# Minibinder interface with an Aegilops leucine-rich repeat protein

## The starting strand and helix

The starting design was an 88-residue minibinder that lay against its target with one strand and one helix. The target was the leucine-rich repeat-containing N-terminal plant-type domain-containing protein of Aegilops tauschii subsp. strangulata, or possibly one domain of it. All structures and binding effects here came from computation, not measurement.

Target sequence: SGNAETDALMEIKAALDPSGRAPALASWSRGGDPCGRGDYFEGVSCDASGRVSVVSLQGRRLSGSVSPAVAMLPGLTGLYLHYNDLGGAIPRELGDLPDLAELYLGVNNLSGGIPVELGRLHRLQGTVLTTVY

Starting design: MKKKKYTFILIWKKDPDLSDEENFEKQFKQLLAQLKKQSKEQGFSEEDVEKVAKELSEIYEEAKKEGPEAYTRAIIKMMILLSQFFQQ

Modelled complex:
């Protein structure tokens, strides 16, 4: 395996695309560097310190779920997963992300309520949340 | 027989052309309007809607007393309150 962030991204990939057939995630591999040159992890951007800061996979026909492993990306400031077919709950662990500013989970099939833990997101500046009940 | 599936959508985005106070007021009014519109569509009682609207207003007024550093936390608390109301 790679570093802790590569391990987290691979767990996130497995949850987002359990069939393993989403073309957008084909580039996500343990041999890749999420913060290296090129598009080794499509949709992933990093900050100046070399930490994952944005995961942008809107409109990719993803049909799985949002993994709690997203919270293992401590530098994450933006998570864009809107316009997919994601199900399951909004993970309460998202509330542990200290710098999350943009959270877009709209237009999916997410269920359950908004976790109270999202109240910890003191830097949040924009969000679209959609749940089905 | 009310088997209809419902979608709950919360949208919040700060407008960079507005002050912190203006953004906070705008978002509060949008959440209050959403409460009223969506509760009517789903047939919630006026009494239950008024109770939640009062709770939203209390969160809004308390945050104004604390100042701008409380506005983001207040918006999230309001969104959670609405989510809980519509999920019951």
């Amino acid at each position: 395996s790679g570093n802790a962030e590569t391990d987290a991204l691979m767990e996130i990939k497995a949850a987002l695309d359990p069939s393993g057939r989403a073309p957008a995630l084909a580039s996500w591999s343990r041999g890749g560097d999420p913060c290296g040159r090129g598009d080794y992890f499509e949709g992933v951007s990093c900050d100046a310190s070399g930490r994952v800061s944005v995961v942008s996979l809107q409109g990719r026909r993803l049909s799985g779920s949002v993994s709690p492993a997203v919270a293992m990306l401590p530098g994450l400031t933006g998570l864009y997963l809107h316009y997919n077919d994601l199900g399951g709950a909004i993970p309460r662990e998202l509330g542990d992300l200290p710098d999350l500013a943009e959270l877009y989970l709209g237009v999916n099939n997410l269920s359950g309520g908004i976790p109270v833990e999202l109240g910890r997101l003191h830097r949040l500046q924009g969000t679209v949340l959609t749940t089905v009940y | 027989m009310k088997k209809k599936k419902y979608t709950f959508i919360l949208i919040w985005k700060k407008d960079p052309d507005l002050s912190d106070e203006e953004n906070f007021e705008k978002q509060f009014k949008q959440l209050l309007a959403q409460l009223k519109k969506q509760s009517k569509e789903q047939g919630f009682s006026e009494e239950d809607v008024e109770k939640v609207a009062k709770e939203l207003s209390e969160i809004y007024e308390e945050a104004k007393k604390e100042g701008p550093e409380a506005y983001t936390r207040a918006i999230i608390k309001m969104m959670i309150l609405l989510s809980q109301f519509f999920q019951q």

Residues numbered above 100 belong to the target, and all others mentioned belong to the binder. The binder's first strand paired with the target's last, with backbone hydrogen bonds from Tyr6, Phe8, Leu10 and Trp12 to Tyr133, Thr131, Leu129 and Thr127, respectively. On the binder's third helix, Thr72, Ile76, Ile80 and Ser83 covered a largely hydrophobic stretch from Ile114 to Leu124. Gln42, Phe86 and Gln87 gathered around the target's terminal Tyr133.

Each variant was built on and compared with the working design, meaning the best so far.

## The strand ends and the rim around target Tyr133

Relative to the starting design, Thr7Asn + Trp12Phe + Lys13Leu + Gln42Ile was predicted to disfavor complex formation. Phe12 kept the tryptophan's contacts with Leu124 and Thr127, Leu13 settled against Gly126, and position 7 stayed peripheral. Ile42 still touched Tyr133 but could not hydrogen-bond to it. Losing a polar group there, or ring area at position 12, may have mattered.

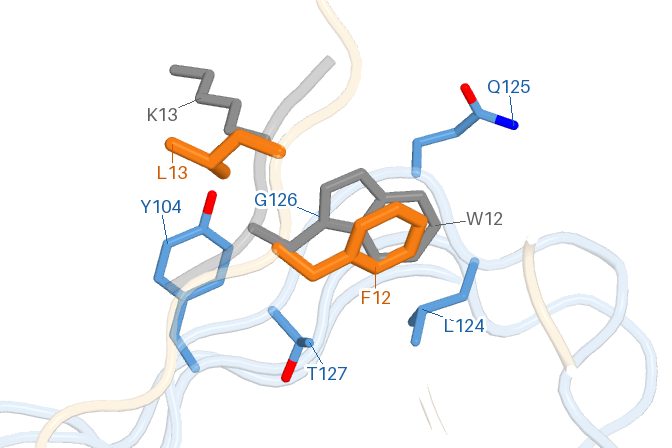
Trp12Phe and Lys13Leu near target Leu124, Gly126 and Thr127, with old side chains gray, new ones orange and target residues blue. In every panel, a dashed line is a polar contact in that particular model; the text goes by what most predictions agree on, which may be fewer bonds.

The computed verdict on Thr7Ser + Lys14Asn was essentially unchanged binding. Ser7 only grazed the target strand, as threonine had. Asn14 gave up packing against Gln125 but kept the backbone hydrogen bond, which needs no particular side chain. The mutations were not kept.

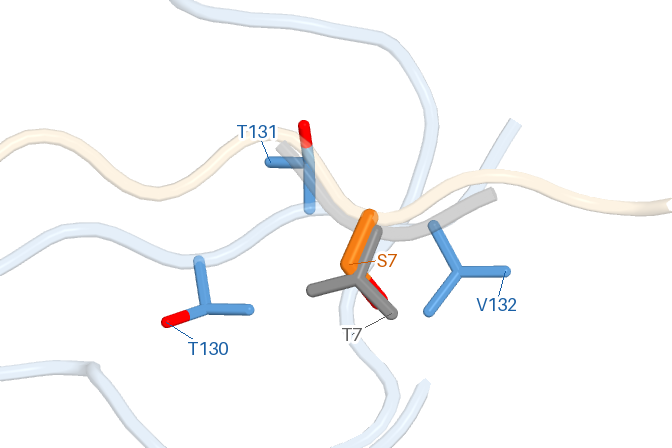
Thr7Ser beside target Thr130, Thr131 and Val132.

The binder with Trp12Tyr + Gln87Gly was expected to bind about as avidly as the working design. Tyr12 stayed on Thr127 and exchanged Leu124 for Gln125. Gly87 lost the glutamine's hydrogen bonds to Gly112 and Thr131, and several contacts with Tyr133 disappeared, though new bonds from Ser83 to Tyr133 may have compensated. The starting design stayed in place.

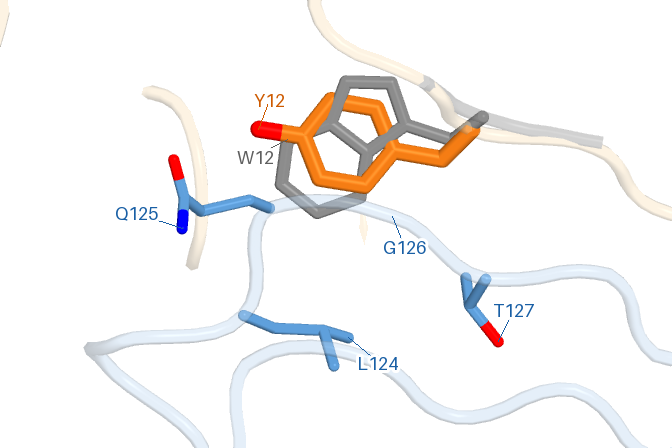
Trp12Tyr beside target Leu124, Gln125 and Thr127.

The Gln42Met + Ser83Met variant lost predicted affinity. Met42 had no stable hold on Tyr133. Met83 lay against Ile114 and Thr131 but lacked serine's hydrogen bond to the Ile114 backbone, and nearby Gln87 lost its hydrogen bonds too. A new salt bridge from Lys13 to Glu102 apparently did not make up for this.

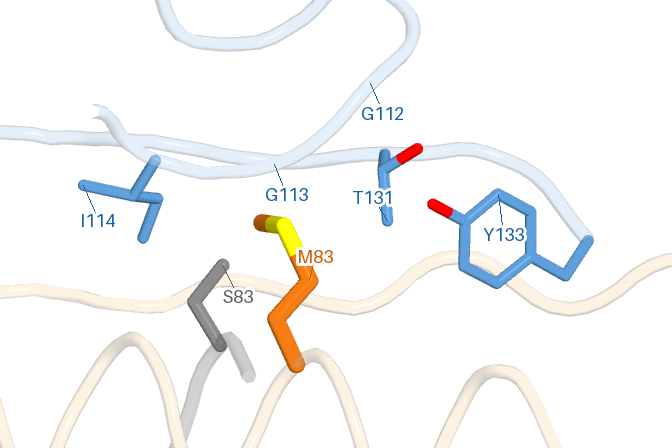
Ser83Met among target Gly112, Ile114, Thr131 and Tyr133.

In the model, Lys13Met + Ser83Asp seemed to leave complex formation unaffected. Asp83 traded Ile114 for packing and a hydrogen bond at Thr131, while Met13 reached Tyr104. These gains may have balanced contacts lost around Tyr133. Neither mutation was carried forward.

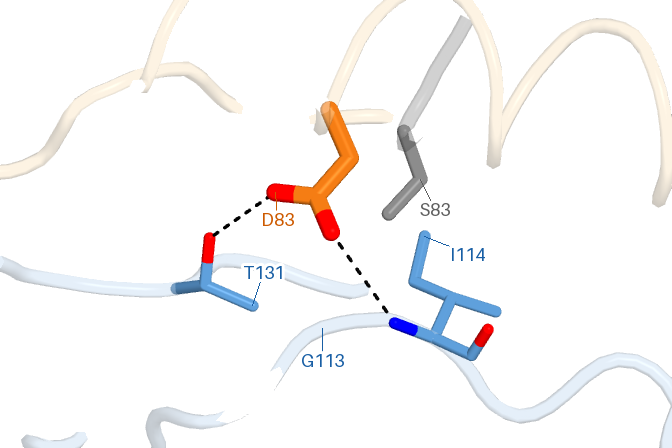
Ser83Asp near target Gly113, Ile114 and Thr131.

## The hydrophobic face under the third helix

The prediction for Phe8Val + Met79Phe was improved binding. Val8 preserved the backbone pairing with Thr131 and the contact with Tyr133. Where Met79 had rested on Thr127, Phe79 also reached Leu129, and Thr7 and Thr72 gained packing, although Tyr6 and Gln42 lost hydrogen bonds to Tyr133. A smaller strand residue may have made room for the ring on the helix, but neither mutation was tested alone. This became the working design.

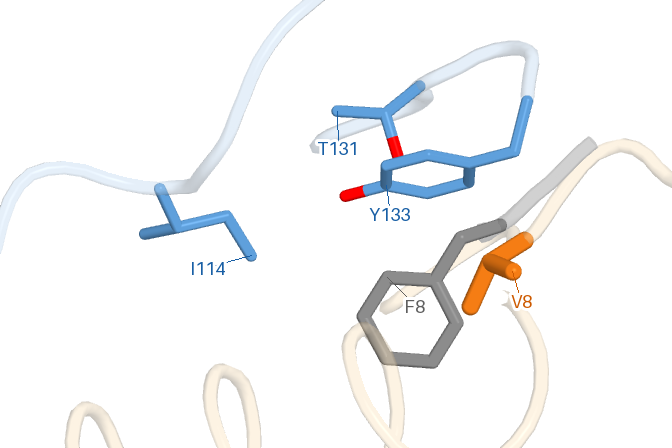
Phe8Val near target Ile114, Thr131 and Tyr133.

With Lys5Tyr + Ile11Leu + Lys14Arg + Ile76Leu, the binder was expected to bind far less avidly than this new working design. Tyr5 added packing, Arg14 behaved like lysine, and Leu76 shifted from Leu118 toward Leu121 and Leu124. Leu11, however, largely withdrew from Val128, and Phe79 left Leu129. Beta-branched isoleucine suits a strand better than leucine does, making position 11 one plausible source of the loss.

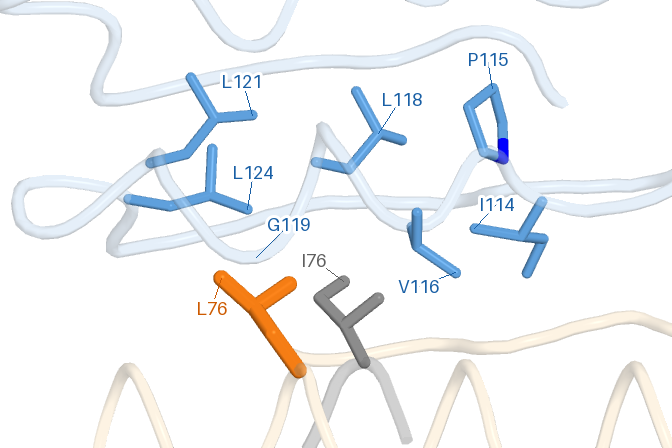
Ile76Leu among target Leu118, Gly119, Leu121 and Leu124.

The Ile11Gln + Ile76Ala variant showed a large drop in computed affinity. Gln11 still lay against Val128, but offered a polar amide to a nonpolar partner. Ala76 was too short to do more than brush Leu118 and Gly119, and Thr72 and Phe79 also lost contacts. Poorer hydrophobic burial was a likely cause.

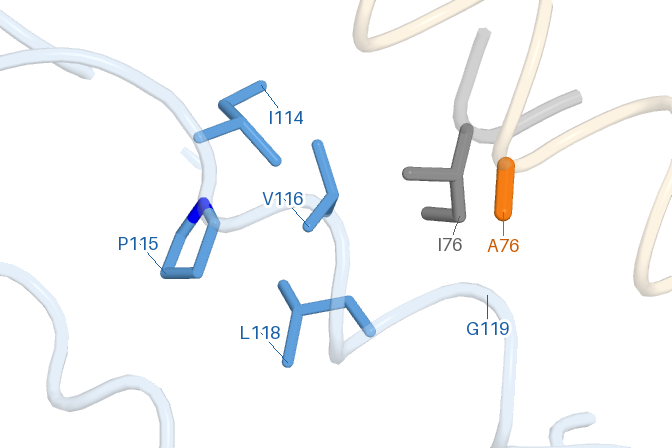
Ile76Ala facing target Val116, Leu118 and Gly119.

Relative to the working design, Lys5Gln + Ile76Glu was predicted to strongly disfavor complex formation. The variant could not be placed reliably on the target, so its contacts were unknown. Lys5 had been marginal while Ile76 had covered Leu118 and Gly119, suggesting that the trouble was a charge on a hydrophobic surface.

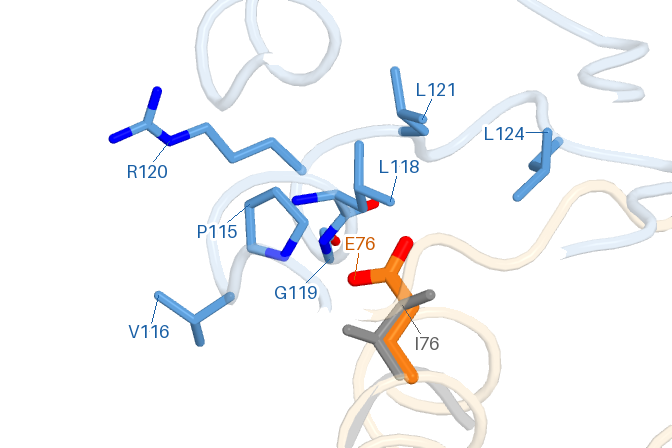
Ile76Glu near target Leu118 and Gly119, with the variant laid onto the earlier design's pose.

The computed verdict on Lys5Gln + Ile76Arg + Ile80Asp + Gln87Phe was greatly reduced binding. Again no dependable pose emerged. Charges replaced both Ile76 and Ile80, the latter of which had covered Ile114 and Val116. Stripping water from charged groups is costly, which probably contributed.

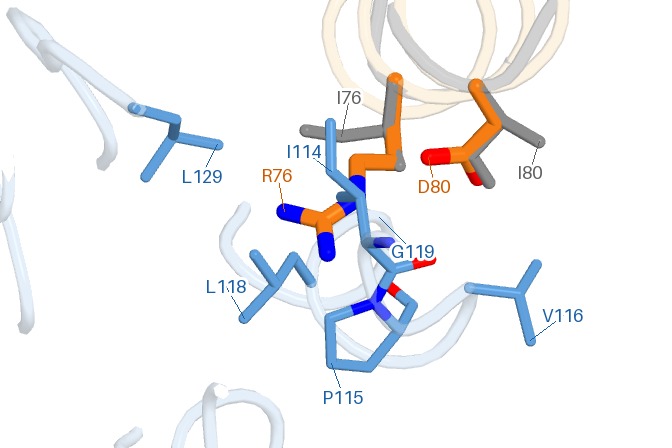
Ile76Arg and Ile80Asp near target Ile114, Val116 and Leu118, with the variant overlaid on the earlier design's pose.

## The middle of the paired strand and its neighbors

The Val8Ile + Ile9Thr + Leu10Tyr + Trp12Tyr variant gained predicted affinity. The backbone pairing held, and Ile8 kept valine's contacts. Thr9 hydrogen-bonded to Thr130, a polar neighbor that isoleucine had only skimmed. Tyr10 added packing against Ile114 and Leu129, and Tyr12 added Gln125. Since Trp12Tyr had appeared earlier in a neutral variant, positions 9 and 10 were plausible contributors, though neither was isolated. All four mutations entered the working design.

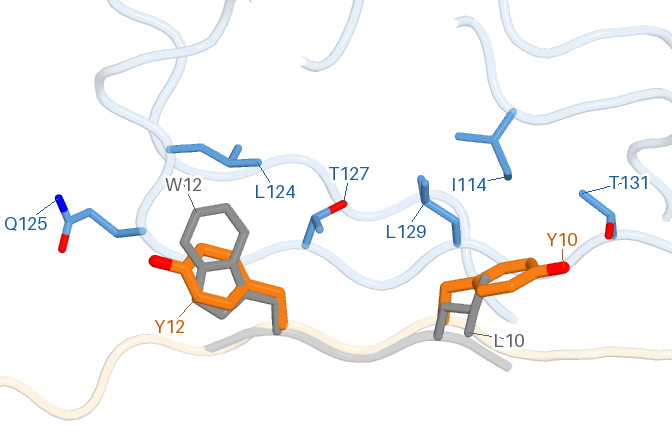
Trp12Tyr and Leu10Tyr along target Ile114, Gln125, Thr127 and Leu129.

Against that design, Arg73Glu + Phe79Leu was modelled as leaving complex formation about the same. Position 73 hardly reached Gly119 with either charge. Leu79 loosened the contact that Phe79 now made with Ile114, while Tyr10 and Tyr12 gained hydrogen bonds that may have offset the losses. The pair was not adopted.

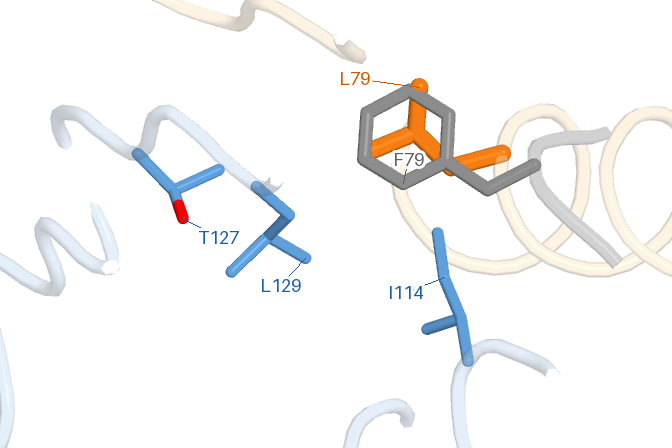
Phe79Leu near target Ile114, Thr127 and Leu129.

For Tyr10Leu + Gln42Trp, the prediction was reduced binding. Leu10 kept its backbone bond but lost the ring's packing against Ile114 and Leu129. Bulky Trp42 found no lasting contact, whereas glutamine had both touched and hydrogen-bonded to Tyr133. Either loss could have been responsible.

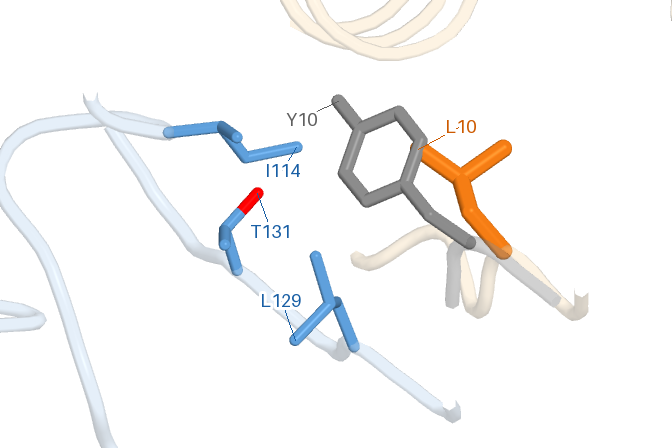
Tyr10Leu beside target Ile114, Leu129 and Thr131.

The binder carrying Lys5Leu + Ile8Tyr + Arg73Tyr + Gln87Leu was expected to bind much less avidly than the working design. Leu5 slipped from Val132, and Leu87 could not hydrogen-bond to the Gly112 backbone. Tyr8 retained isoleucine's contacts, but Gln38 and Gln42 lost their bonds to Tyr133, perhaps because the surroundings rearranged. New packing of Tyr73 against Gly119 did not rescue the variant.

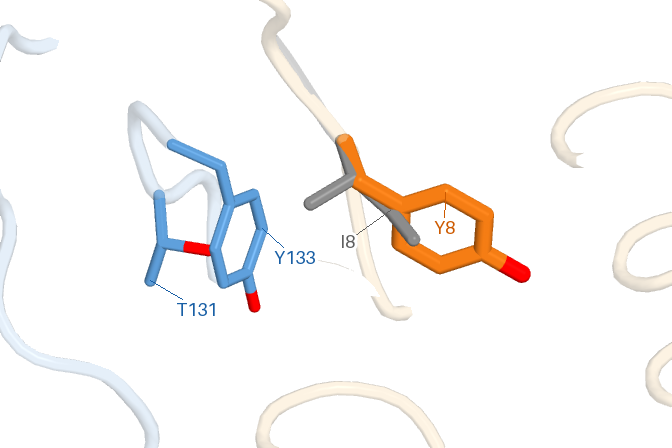
Ile8Tyr next to target Thr131 and Tyr133.

## The target loop around Leu121 and Leu124

The Tyr6Phe + Ile76Leu variant gained affinity in the model and became the working design. Phe6 held Tyr133 as tyrosine had. Leu76 stayed on Gly119 and exchanged Leu118 for Leu121 and Leu124, so its different branching may have suited this loop. Tyr10 and Ser83 also gained contacts, while Lys14, Gln38 and Gln42 lost hydrogen bonds. Ile76Leu had earlier been part of a much poorer variant, a reminder that a combined result does not judge each mutation in it.

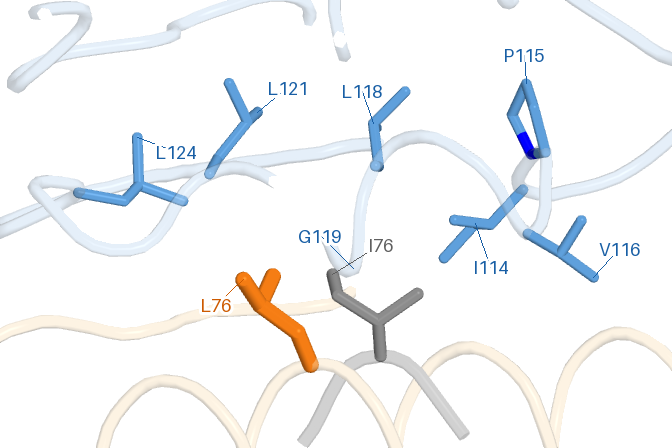
Ile76Leu facing target Leu118, Gly119, Leu121 and Leu124.

Relative to the updated design, Ile11Ser + Leu76Ile was computed to disfavor complex formation. Little Ser11 scarcely reached Val128. Ile76 regained Leu118 and kept Leu124 but left Gly119 and Leu121, and Tyr10 stopped packing against Tyr133. Reduced nonpolar contact at either mutated site could have explained the decline.

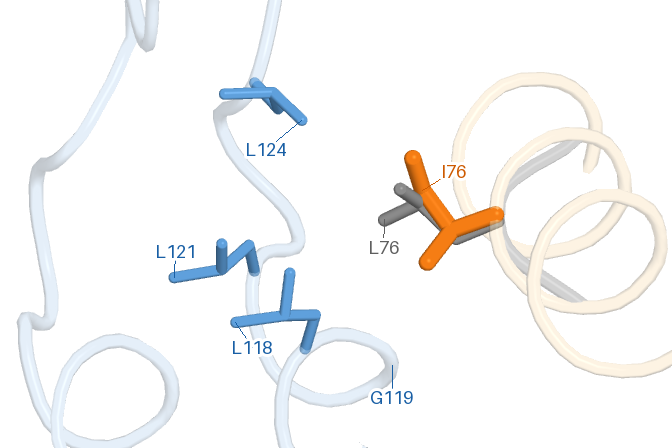
Leu76Ile among target Leu118, Gly119, Leu121 and Leu124.

The predicted verdict on Glu66Lys + Thr72Val was roughly unchanged binding. Position 66 made no persistent target contact with either charge. Val72, similar in shape to threonine, lost the hydrogen bond to the Leu124 backbone but kept the packing and added His122, apparently an even trade. The working design was retained.

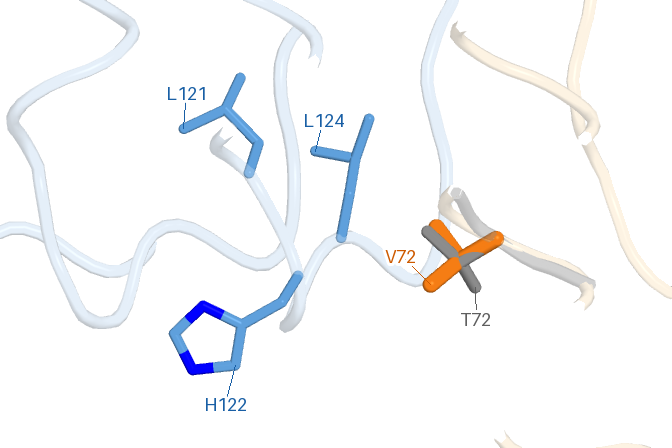
Thr72Val near target Leu121, His122 and Leu124.

## The whole interface

The best design overall was the one produced by Tyr6Phe + Ile76Leu. Relative to the start, it carried Tyr6Phe + Phe8Ile + Ile9Thr + Leu10Tyr + Trp12Tyr + Ile76Leu + Met79Phe. It was predicted to bind far better, and its interface was modelled with confidence.

Final design: MKKKKFTITYIYKKDPDLSDEENFEKQFKQLLAQLKKQSKEQGFSEEDVEKVAKELSEIYEEAKKEGPEAYTRAILKMFILLSQFFQQ

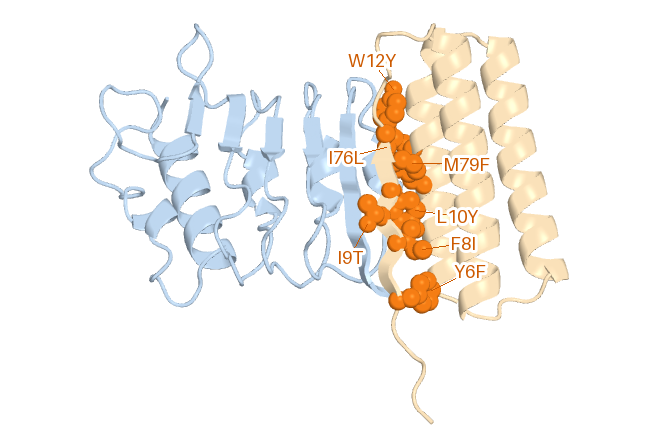
The final complex, with the target pale blue, the binder pale orange and side chains that differ from the start as orange spheres.

The predictions favored a binder strand paired with target Thr127 through Tyr133, with side chains matched to their neighbors. That meant aromatic rings at positions 6 and 12, a beta-branched hydrophobic residue at 8, threonine at 9 to bond with Thr130, tyrosine at 10 to span Ile114, Leu129 and Tyr133, and isoleucine at 11 against Val128. On the helix, they favored nonpolar cover from Leu76, Ile80 and phenylalanine or leucine at 79. Polar Thr72, Ser83 and Gln87 bonded to the target backbone at the margins, although each was replaced in some variant without a net cost.

The predictions argued most strongly against charged or very small side chains on the helix's hydrophobic face, especially at position 76. Tyrosine at 8 and every replacement of Lys5, Ile11 or Gln42 also appeared only in poorer variants. Those mutations always came with others, so their individual costs remained uncertain, but the predictions favored avoiding them.